# Substitutions in an antibody Fv against a Lactiplantibacillus plantarum thioredoxin family protein

The starting design is an antibody Fv set against a mostly helical patch of a thioredoxin family protein from Lactiplantibacillus plantarum. All structures and binding outcomes here are computed predictions, not assay results.

Target sequence: MRQRLSKKTPAVLLFYQLGCRDCRQIAPQVLRSEFKNYFSQTLQIVNINTQKAENRRYLTQFKVTQTPTLIRYDHGQVTRYQGTNLTKIKHLLTEN

Starting design: VH: QITLKESGPTLVKPTQTLTLTCTVSGFSLTSNNVHWIRQPPGKALEWLGVIVWDGKKLYNAAFMSRLTITKDNSKNQVVLTMNNMDPVDTATYYCARQLEKGGALAYWGQGTLVTVSS VL: DIQMTQSPSSLSASVGDRVTITCKASQDIDDYLAWYQQKPGKAPKLLIYDASKRATGVPDRFSGSGYGTDFTFTISSLQPEDIATYFCQQYDFSPFTFGQGTKLEIK

Predicted structure:
């Protein structure tokens, strides 16, 4: 885990589900950050739909029980946030 | 040292096609985005478009029908092509590179004045 | 398109004065805003990015603030070499539009 992430740009796992009101609330900020990170070749955002069977192992592995949940891997550091605060979400989705 | 320099014709007749070349040095076009901006004499800057590090383009919709941006990564060149030039297109044309992590334009060419006149 | 409106269009001030220029976006752009200085016959020079961060080599007298739609650019103590036109630019959503400029003159 740590070696793969430290080899490449920092990454954030974004756990979401369809029909989630809180996920819809943060979606505009996530889309802005996805474009800006693409544009500048920075932080990778990996969207994980918790409703898909192939992703069940990640829910167990990362102990995700609520959506949205963000898990940031940044040069060996791991930061976890569950919530809808857009300032904190923007910060977690921005390479600093 | 990061540099950008615009080159091409300074006088173009109405209806002709303008081709400008931005020659860059000190950075790779495969890792950086290059923008084109113009400024009519005494007027505000107008953003024309950008060619992204992976070769994708974004254009200002006001110019999209007659504007093409291309690049040659190995020659360090970004090329602006604008069809059907009109006297209102008279402006200084700039190429610029954004910050490494962000959209602000940190490095600018000196600009080239293009006059469109009979 | 996001319209950027600067105020004032021109202004005259004395050396040592505090100068303030504002920029208003037609929609929320968070902090994706830059300020440029342009002297006659020259390309723009980046002064401030992300609303409040000074670009490398930019003197401390230049500062910026704001978030959302209302942004302020300040020169704390005007110097003779600061005579220029100042532009804001948003880079939240394309086209990445510029303000119309503020021409700054010395009294």
């Amino acid at each position: 885990m740590r070696q793969r992430l430290s080899k490449k740009t920092p990454a954030v796992l974004l756990f979401y589900q369809l029909g989630c009101r809180d996920c819809r609330q943060i979606a505009p900020q996530v889309l802005r950050s996805e474009f800006k990170n693409y544009f500048s070749q920075t932080l990778q955002i990996v969207n994980i739909n918790t409703q898909k069977a192939e992703n069940r192992r990640y829910l167990t592995q990362f102990k995700v029980t609520q959506t949205p949940t963000l898990i940031r891997y940044d040069h060996g550091q791991v930061t976890r946030y569950q919530g809808t605060n857009l300032t904190k979400i923007k910060h977690l989705l921005t390479e600093n | 040292q990061i540099t950008l320099k615009e080159s091409g014709p300074t006088l173009v007749k109405p209806t002709q096609t303008l081709t400008l070349t931005c020659t860059v040095s000190g950075f790779s076009l495969t890792s950086n985005n290059v923008h084109w901006i113009r400024q009519p004499p005494g007027k505000a800057l107008e953003w024309l478009g950008v060619i992204v590090w992976d070769g994708k383009k974004l254009y200002n919709a006001a110019f999209m029908s007659r504007l093409t941006i291309t690049k040659d990564n190995s020659k360090n060149q970004v090329v602006l092509t604008m069809n059907n030039m009109d006297p209102v297109d008279t402006a200084t044309y700039y190429c610029a590179r954004q910050l490494e992590k962000g959209g602000a334009l940190a490095y600018w060419g000196q600009g080239t004045l293009v006059t469109v006149s009979s | 398109d996001i319209q950027m409106t600067q105020s004032p269009s021109s202004l005259s001030a004395s050396v040592g004065d505090r100068v303030t220029i504002t920029c208003k976006a037609s929609q929320d752009i968070d902090d994706y805003l830059a300020w440029y200085q342009q002297k006659p016959g020259k390309a723009p020079k980046l002064l401030i990015y992300d609303a409040s961060k000074r670009a490398t080599g930019v003197p401390d007298r230049f500062s910026g603030s704001g978030y959302g739609t209302d942004f302020t650019f300040t020169i704390s103590s005007l110097q003779p070499e600061d005579i220029a036109t100042y532009f804001c630019q948003q880079y939240d959503f394309s086209p990445f539009t510029f303000g119309q400029g503020t021409k700054l003159e010395i009294k």

Numbering is sequential along each chain. Binder residues are marked HC (heavy chain) or LC (light chain), and unmarked residues belong to the target.

The heavy chain surrounds the target's F39 with HC H35, HC V50, HC V52 and HC Q98, helped by LC F96, while HC N33 hydrogen bonds to the F39 backbone. HC V52, HC W53 and HC D54 meet neighbouring Y38, and HC L58 rests on F35. Elsewhere, opposite charges pair up: HC K101 with E95, LC D30 with R32, LC D31 with K90, and LC D92 with R32 and K36. Each design is compared with the reference, the best so far, beginning with this one.

1. With HC D54F, binding is expected to fall far below the reference. The aspartate hydrogen bonds to Y38, and the variant cannot be placed reliably. Phenylalanine is bulkier and cannot make that bond, either of which may explain the loss.

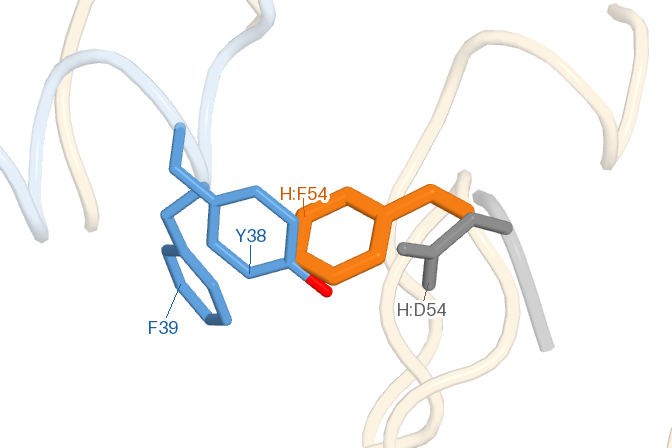
HC D54F overlaid on the reference pose, with the old side chain gray, the new one orange and target Y38 and F39 blue. Each close-up shows one of several predicted models, with close polar atoms joined by dashes; the discussion ignores those that don't recur across predictions.

2. The predicted outcome of HC K101G + LC Y32N is a loss. The pair removes the salt bridge to E95 and the ring lying against K36 and K90. No dependable pose emerges, and this design cannot divide the cost between them.

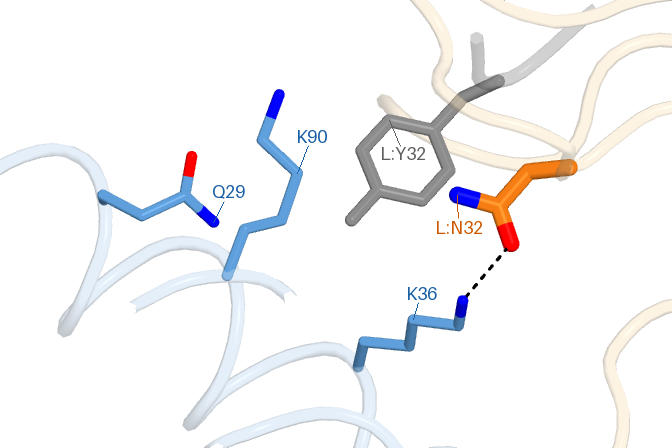
LC Y32N beside target Q29, K36 and K90.

3. Once HC W53Y is made, the modelled interaction is roughly preserved. Tyrosine still meets Y38 and Q41 and bonds to the Y38 backbone, which may be enough. The position's bond to the F39 backbone goes, as do contacts of HC L58 with F35 and LC D28 with R32. The reference stays.

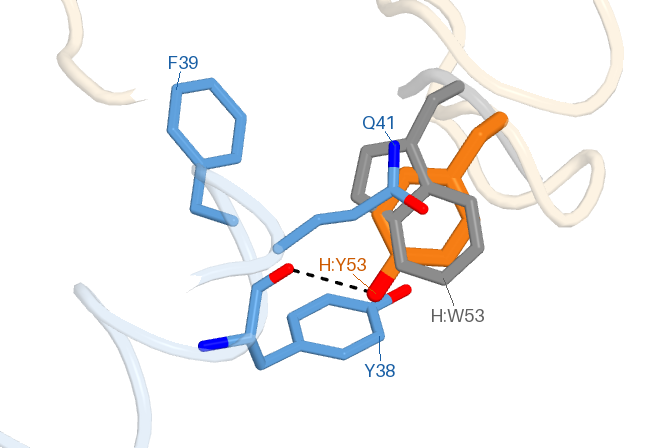
HC W53Y beside target Y38, F39 and Q41.

4. With HC G103I, binding is expected to increase. Glycine has no steady contact, whereas isoleucine reaches K36 and F39, probably burying nonpolar surface in an unfilled space. That appears to outweigh the lost hydrogen bonds from HC W53 to F39 and LC D28 to R32. This design becomes the reference.

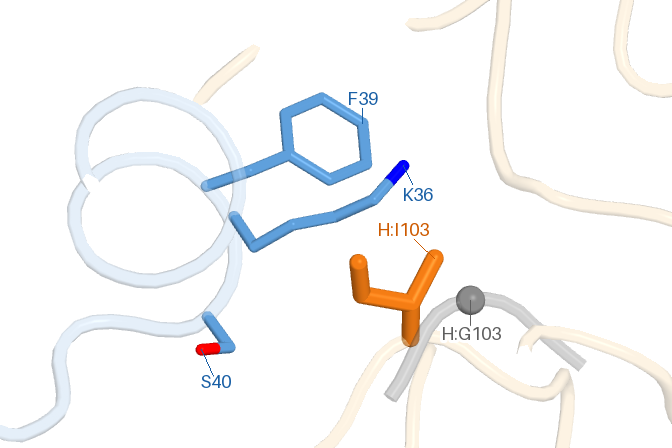
HC G103I beside target K36, F39 and S40.

5. The predicted outcome of HC G102S + LC Y32F + LC F93G is an improvement. The new phenylalanine keeps K36 but leaves K90, and the other two positions only graze the target before and after. Nearby, HC L58 gains contact with F39, HC Q98 bonds to the F39 backbone and HC I103 reaches S40, while HC H35 leaves F39 and HC W53 leaves Y38. The gain may reflect this resettling, though no single substitution can be credited. All three carry forward.

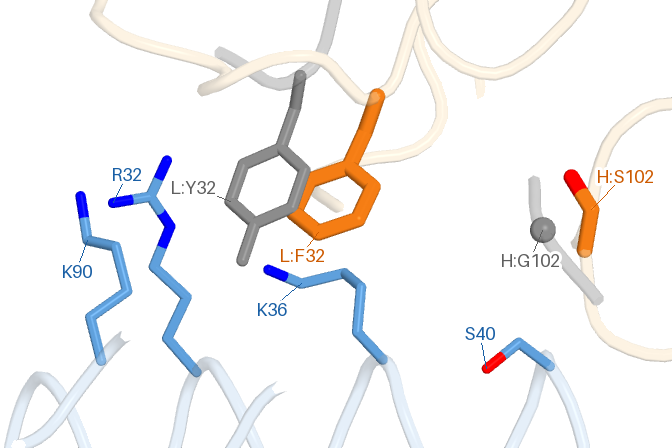
LC Y32F and HC G102S with target R32, K36, S40 and K90.

6. Once HC D54P + HC S102T + LC F96Y is made, the modelled interaction is severely undermined. Proline removes the hydrogen bond to Y38 and constrains the loop, threonine adds bulk near S40, and tyrosine adds a hydroxyl to a ring now resting on F35. The pose is too uncertain to separate these effects.

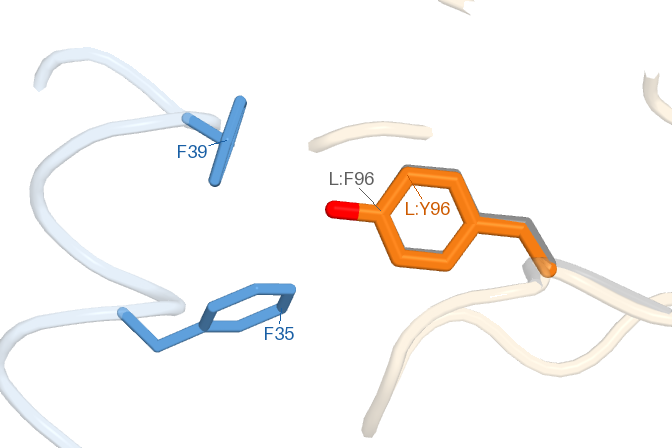
LC F96Y overlaid on the reference pose near target F35 and F39.

7. With HC V52I + HC K101G + HC S102A, binding is expected to drop sharply. The design enlarges the valine against Y38 and F39, removes the lysine contacting T42 and E95, and drops a hydroxyl near S40. The first two alter firmer contacts and seem likelier causes, but there is no trustworthy pose to check.

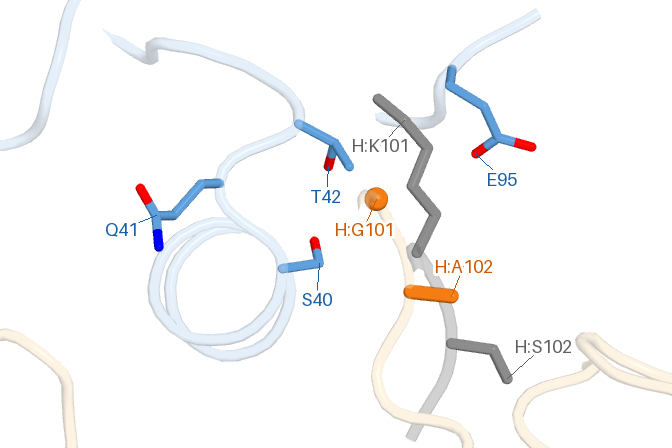
HC K101G and HC S102A with target S40, Q41, T42 and E95.

8. The predicted outcome of HC W53Y on this reference is essentially no change. Tryptophan now leans only on Q41, and tyrosine does likewise, so the smaller ring seems sufficient. Tryptophan is retained.

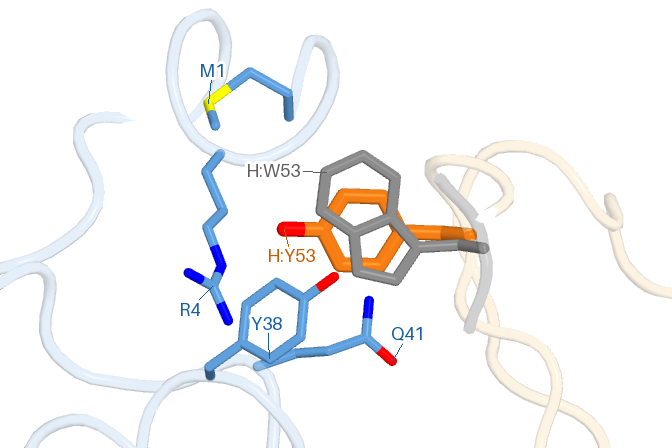
HC W53Y with target M1, R4, Y38 and Q41.

9. Once HC W53M + LC D92S + LC S94T is made, the modelled interaction is greatly weakened. Methionine keeps the Q41 contact and threonine settles against F35, but serine gives up the salt bridges to R32 and K36. HC L58 also leaves F35, and LC D28 loses its backbone bond to R32. New links from LC D31 and LC Y67 to K90 do not compensate. The missing charge is a plausible cause, though not an isolated one.

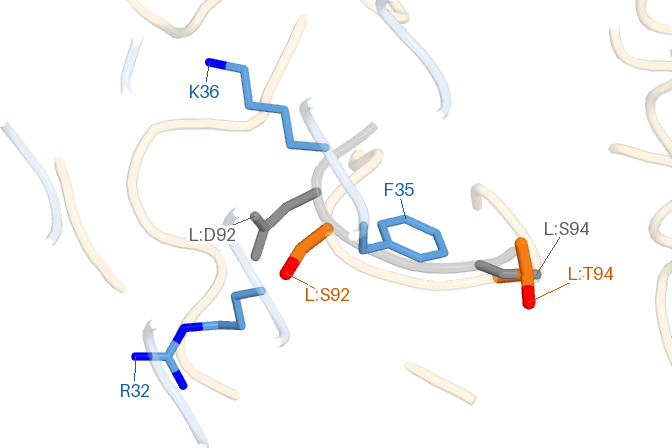
LC D92S and LC S94T with target R32, F35 and K36.

10. With HC K101G alone, binding is expected to decrease steeply. Glycine can replace neither the lysine's contact with T42 nor its salt bridge to E95, and the Fv's placement becomes uncertain. This substitution could therefore account for the losses in designs 2 and 7.

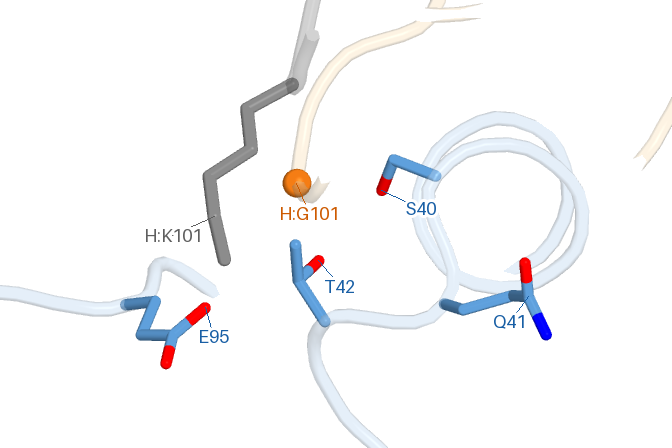
HC K101G beside target S40, Q41, T42 and E95.

11. The predicted outcome of HC V52Y + HC I103F + LC S94I is a large loss. Two aliphatic side chains touching F39 become aromatic rings, and a serine skimming F35 grows too. Crowding is a reasonable inference, although no reliable pose shows it.

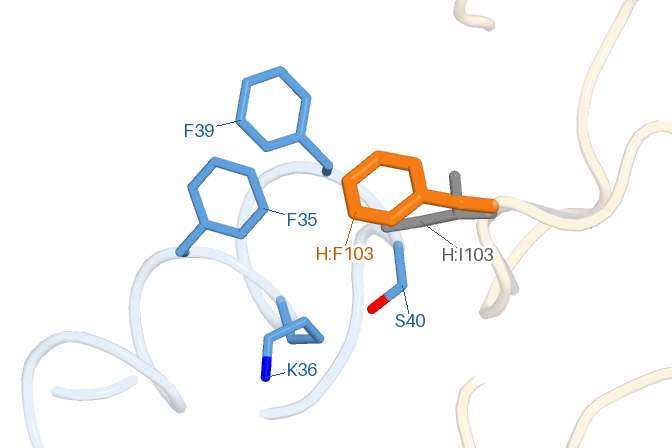
HC I103F overlaid on the reference pose near target F35, K36, F39 and S40.

12. Once HC V52L is made, the modelled interaction is badly undermined. Valine sits against Y38 and F39, while the leucine variant finds no convincing placement. Both are hydrophobic, so size and branching probably matter, consistent with the losses in designs carrying isoleucine or tyrosine here.

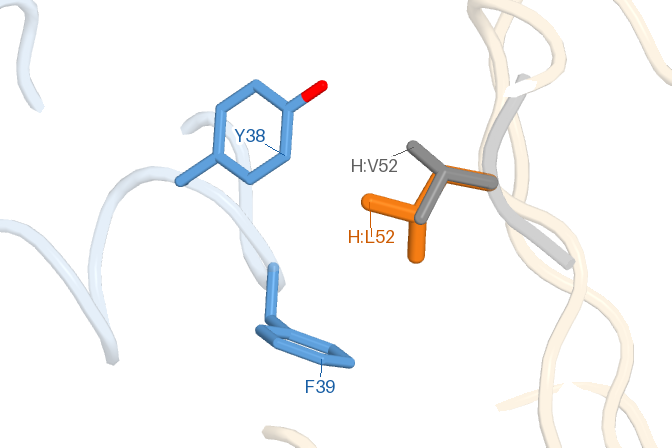
HC V52L beside target Y38 and F39.

13. With LC D30K + LC F32Y, binding is expected to fall markedly. In the reference, LC D30 bridges R32 and K90, so lysine would put a positive charge between two others. The tyrosine restores the starting residue beside K36. Repulsion seems the likelier cause, but the substitutions come together and the pose is unresolved.

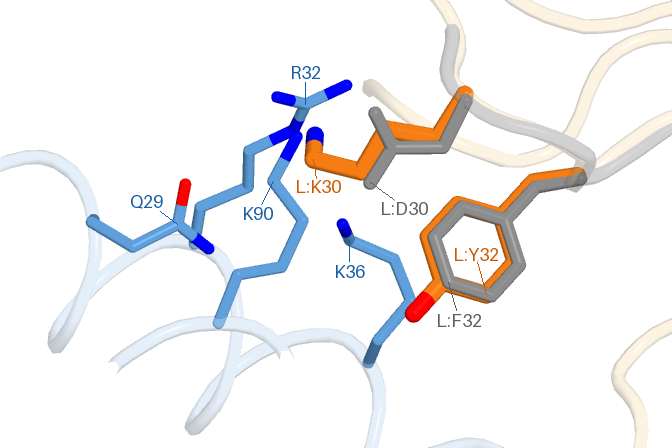
LC D30K and LC F32Y overlaid on the reference pose near target Q29, R32, K36 and K90.

14. The predicted outcome of HC I103V + LC F32N is an improvement. Valine keeps the contacts with F39 and S40. Asparagine stays against K36 and adds a hydrogen bond to it, while LC D31 gains a salt bridge to the same lysine. A more polar setting probably suits K36, although valine may contribute too. Both substitutions enter the reference.

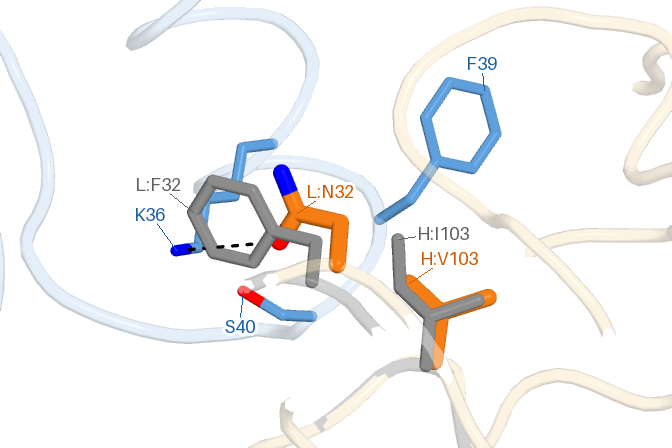
HC I103V and LC F32N with target K36, F39 and S40.

15. Once HC V52L + LC Y91R is made, the modelled interaction is much weaker. Leucine still meets Y38 and F39, while arginine finds no steady partner where tyrosine brushed F35. HC W53 gains Y38 and LC F96 gains F39, but HC D54 loses its packing against Y38, HC V103 leaves S40, and LC D28 loses its salt bridge to R32. Given design 12, leucine may be enough to explain the result.

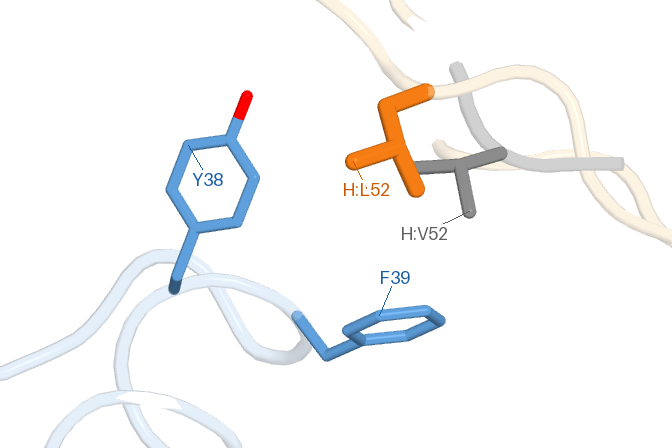
HC V52L with target Y38 and F39.

16. With HC K101Y + LC D28Q, binding is expected to decrease greatly. Each substitution removes a charge used in a salt bridge, to E95 and R32 respectively, and no pose is well supported. The result fits a need for lysine opposite E95 without isolating it.

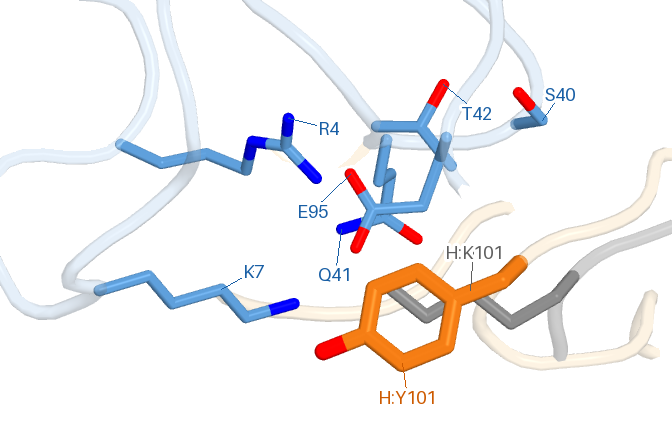
HC K101Y with target residues including S40, Q41, T42 and E95.

17. The predicted outcome of HC W53Y is again little or no change. Either ring rests against Q41, suggesting that this contact does not need tryptophan's larger surface. The reference stays.

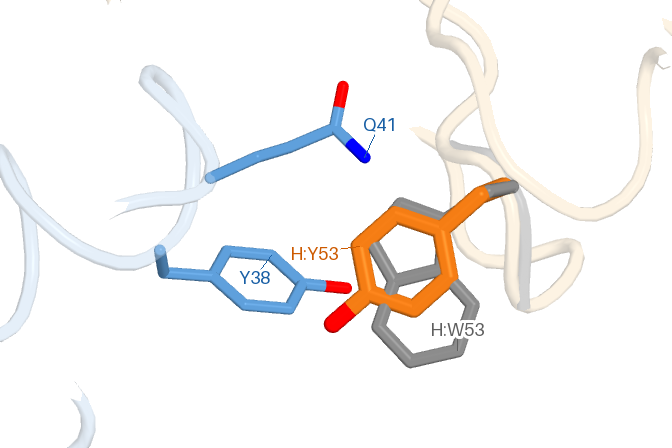
HC W53Y beside target Y38 and Q41.

The best overall is design 14, which differs from the start by HC G102S + HC G103V + LC Y32N + LC F93G. Its predicted binding is far better than that of the starting design, and its interface is modelled with moderate confidence.

Final design: VH: QITLKESGPTLVKPTQTLTLTCTVSGFSLTSNNVHWIRQPPGKALEWLGVIVWDGKKLYNAAFMSRLTITKDNSKNQVVLTMNNMDPVDTATYYCARQLEKSVALAYWGQGTLVTVSS VL: DIQMTQSPSSLSASVGDRVTITCKASQDIDDNLAWYQQKPGKAPKLLIYDASKRATGVPDRFSGSGYGTDFTFTISSLQPEDIATYFCQQYDGSPFTFGQGTKLEIK

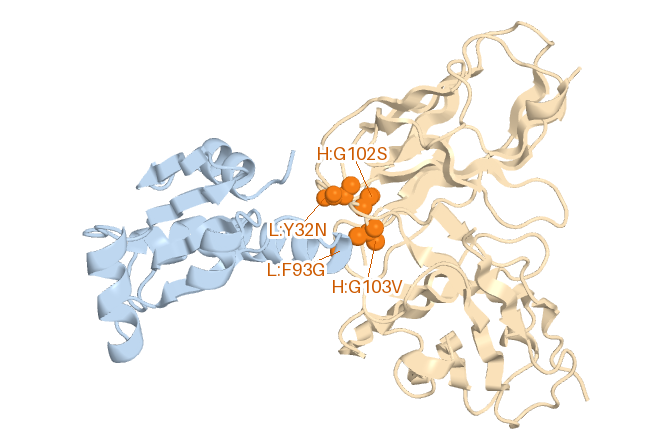
The final complex, with the target pale blue, the binder pale orange and side chains that differ from the start as orange spheres.

The predictions favor a close hydrophobic fit around the target's F35, Y38 and F39. That means valine at HC 52 and valine or isoleucine at HC 103, supported by HC V50, HC L58 and LC F96. Hydrogen bonds border this patch, from HC D54 to Y38 and from HC N33 and HC Q98 to the F39 backbone. HC 53 accepts either tryptophan or tyrosine.

They also favor complementary charges: lysine at HC 101 for E95, and aspartates at LC 28, LC 30, LC 31 and LC 92 for R32, K36 and K90, with a polar LC N32 beside K36. The clearest things to avoid, each seen alone, are leucine at HC 52, phenylalanine at HC 54 and glycine at HC 101. Adding aromatic bulk around F39 and removing or reversing the light chain's negative charges also look unfavorable, though that evidence comes only from combined substitutions.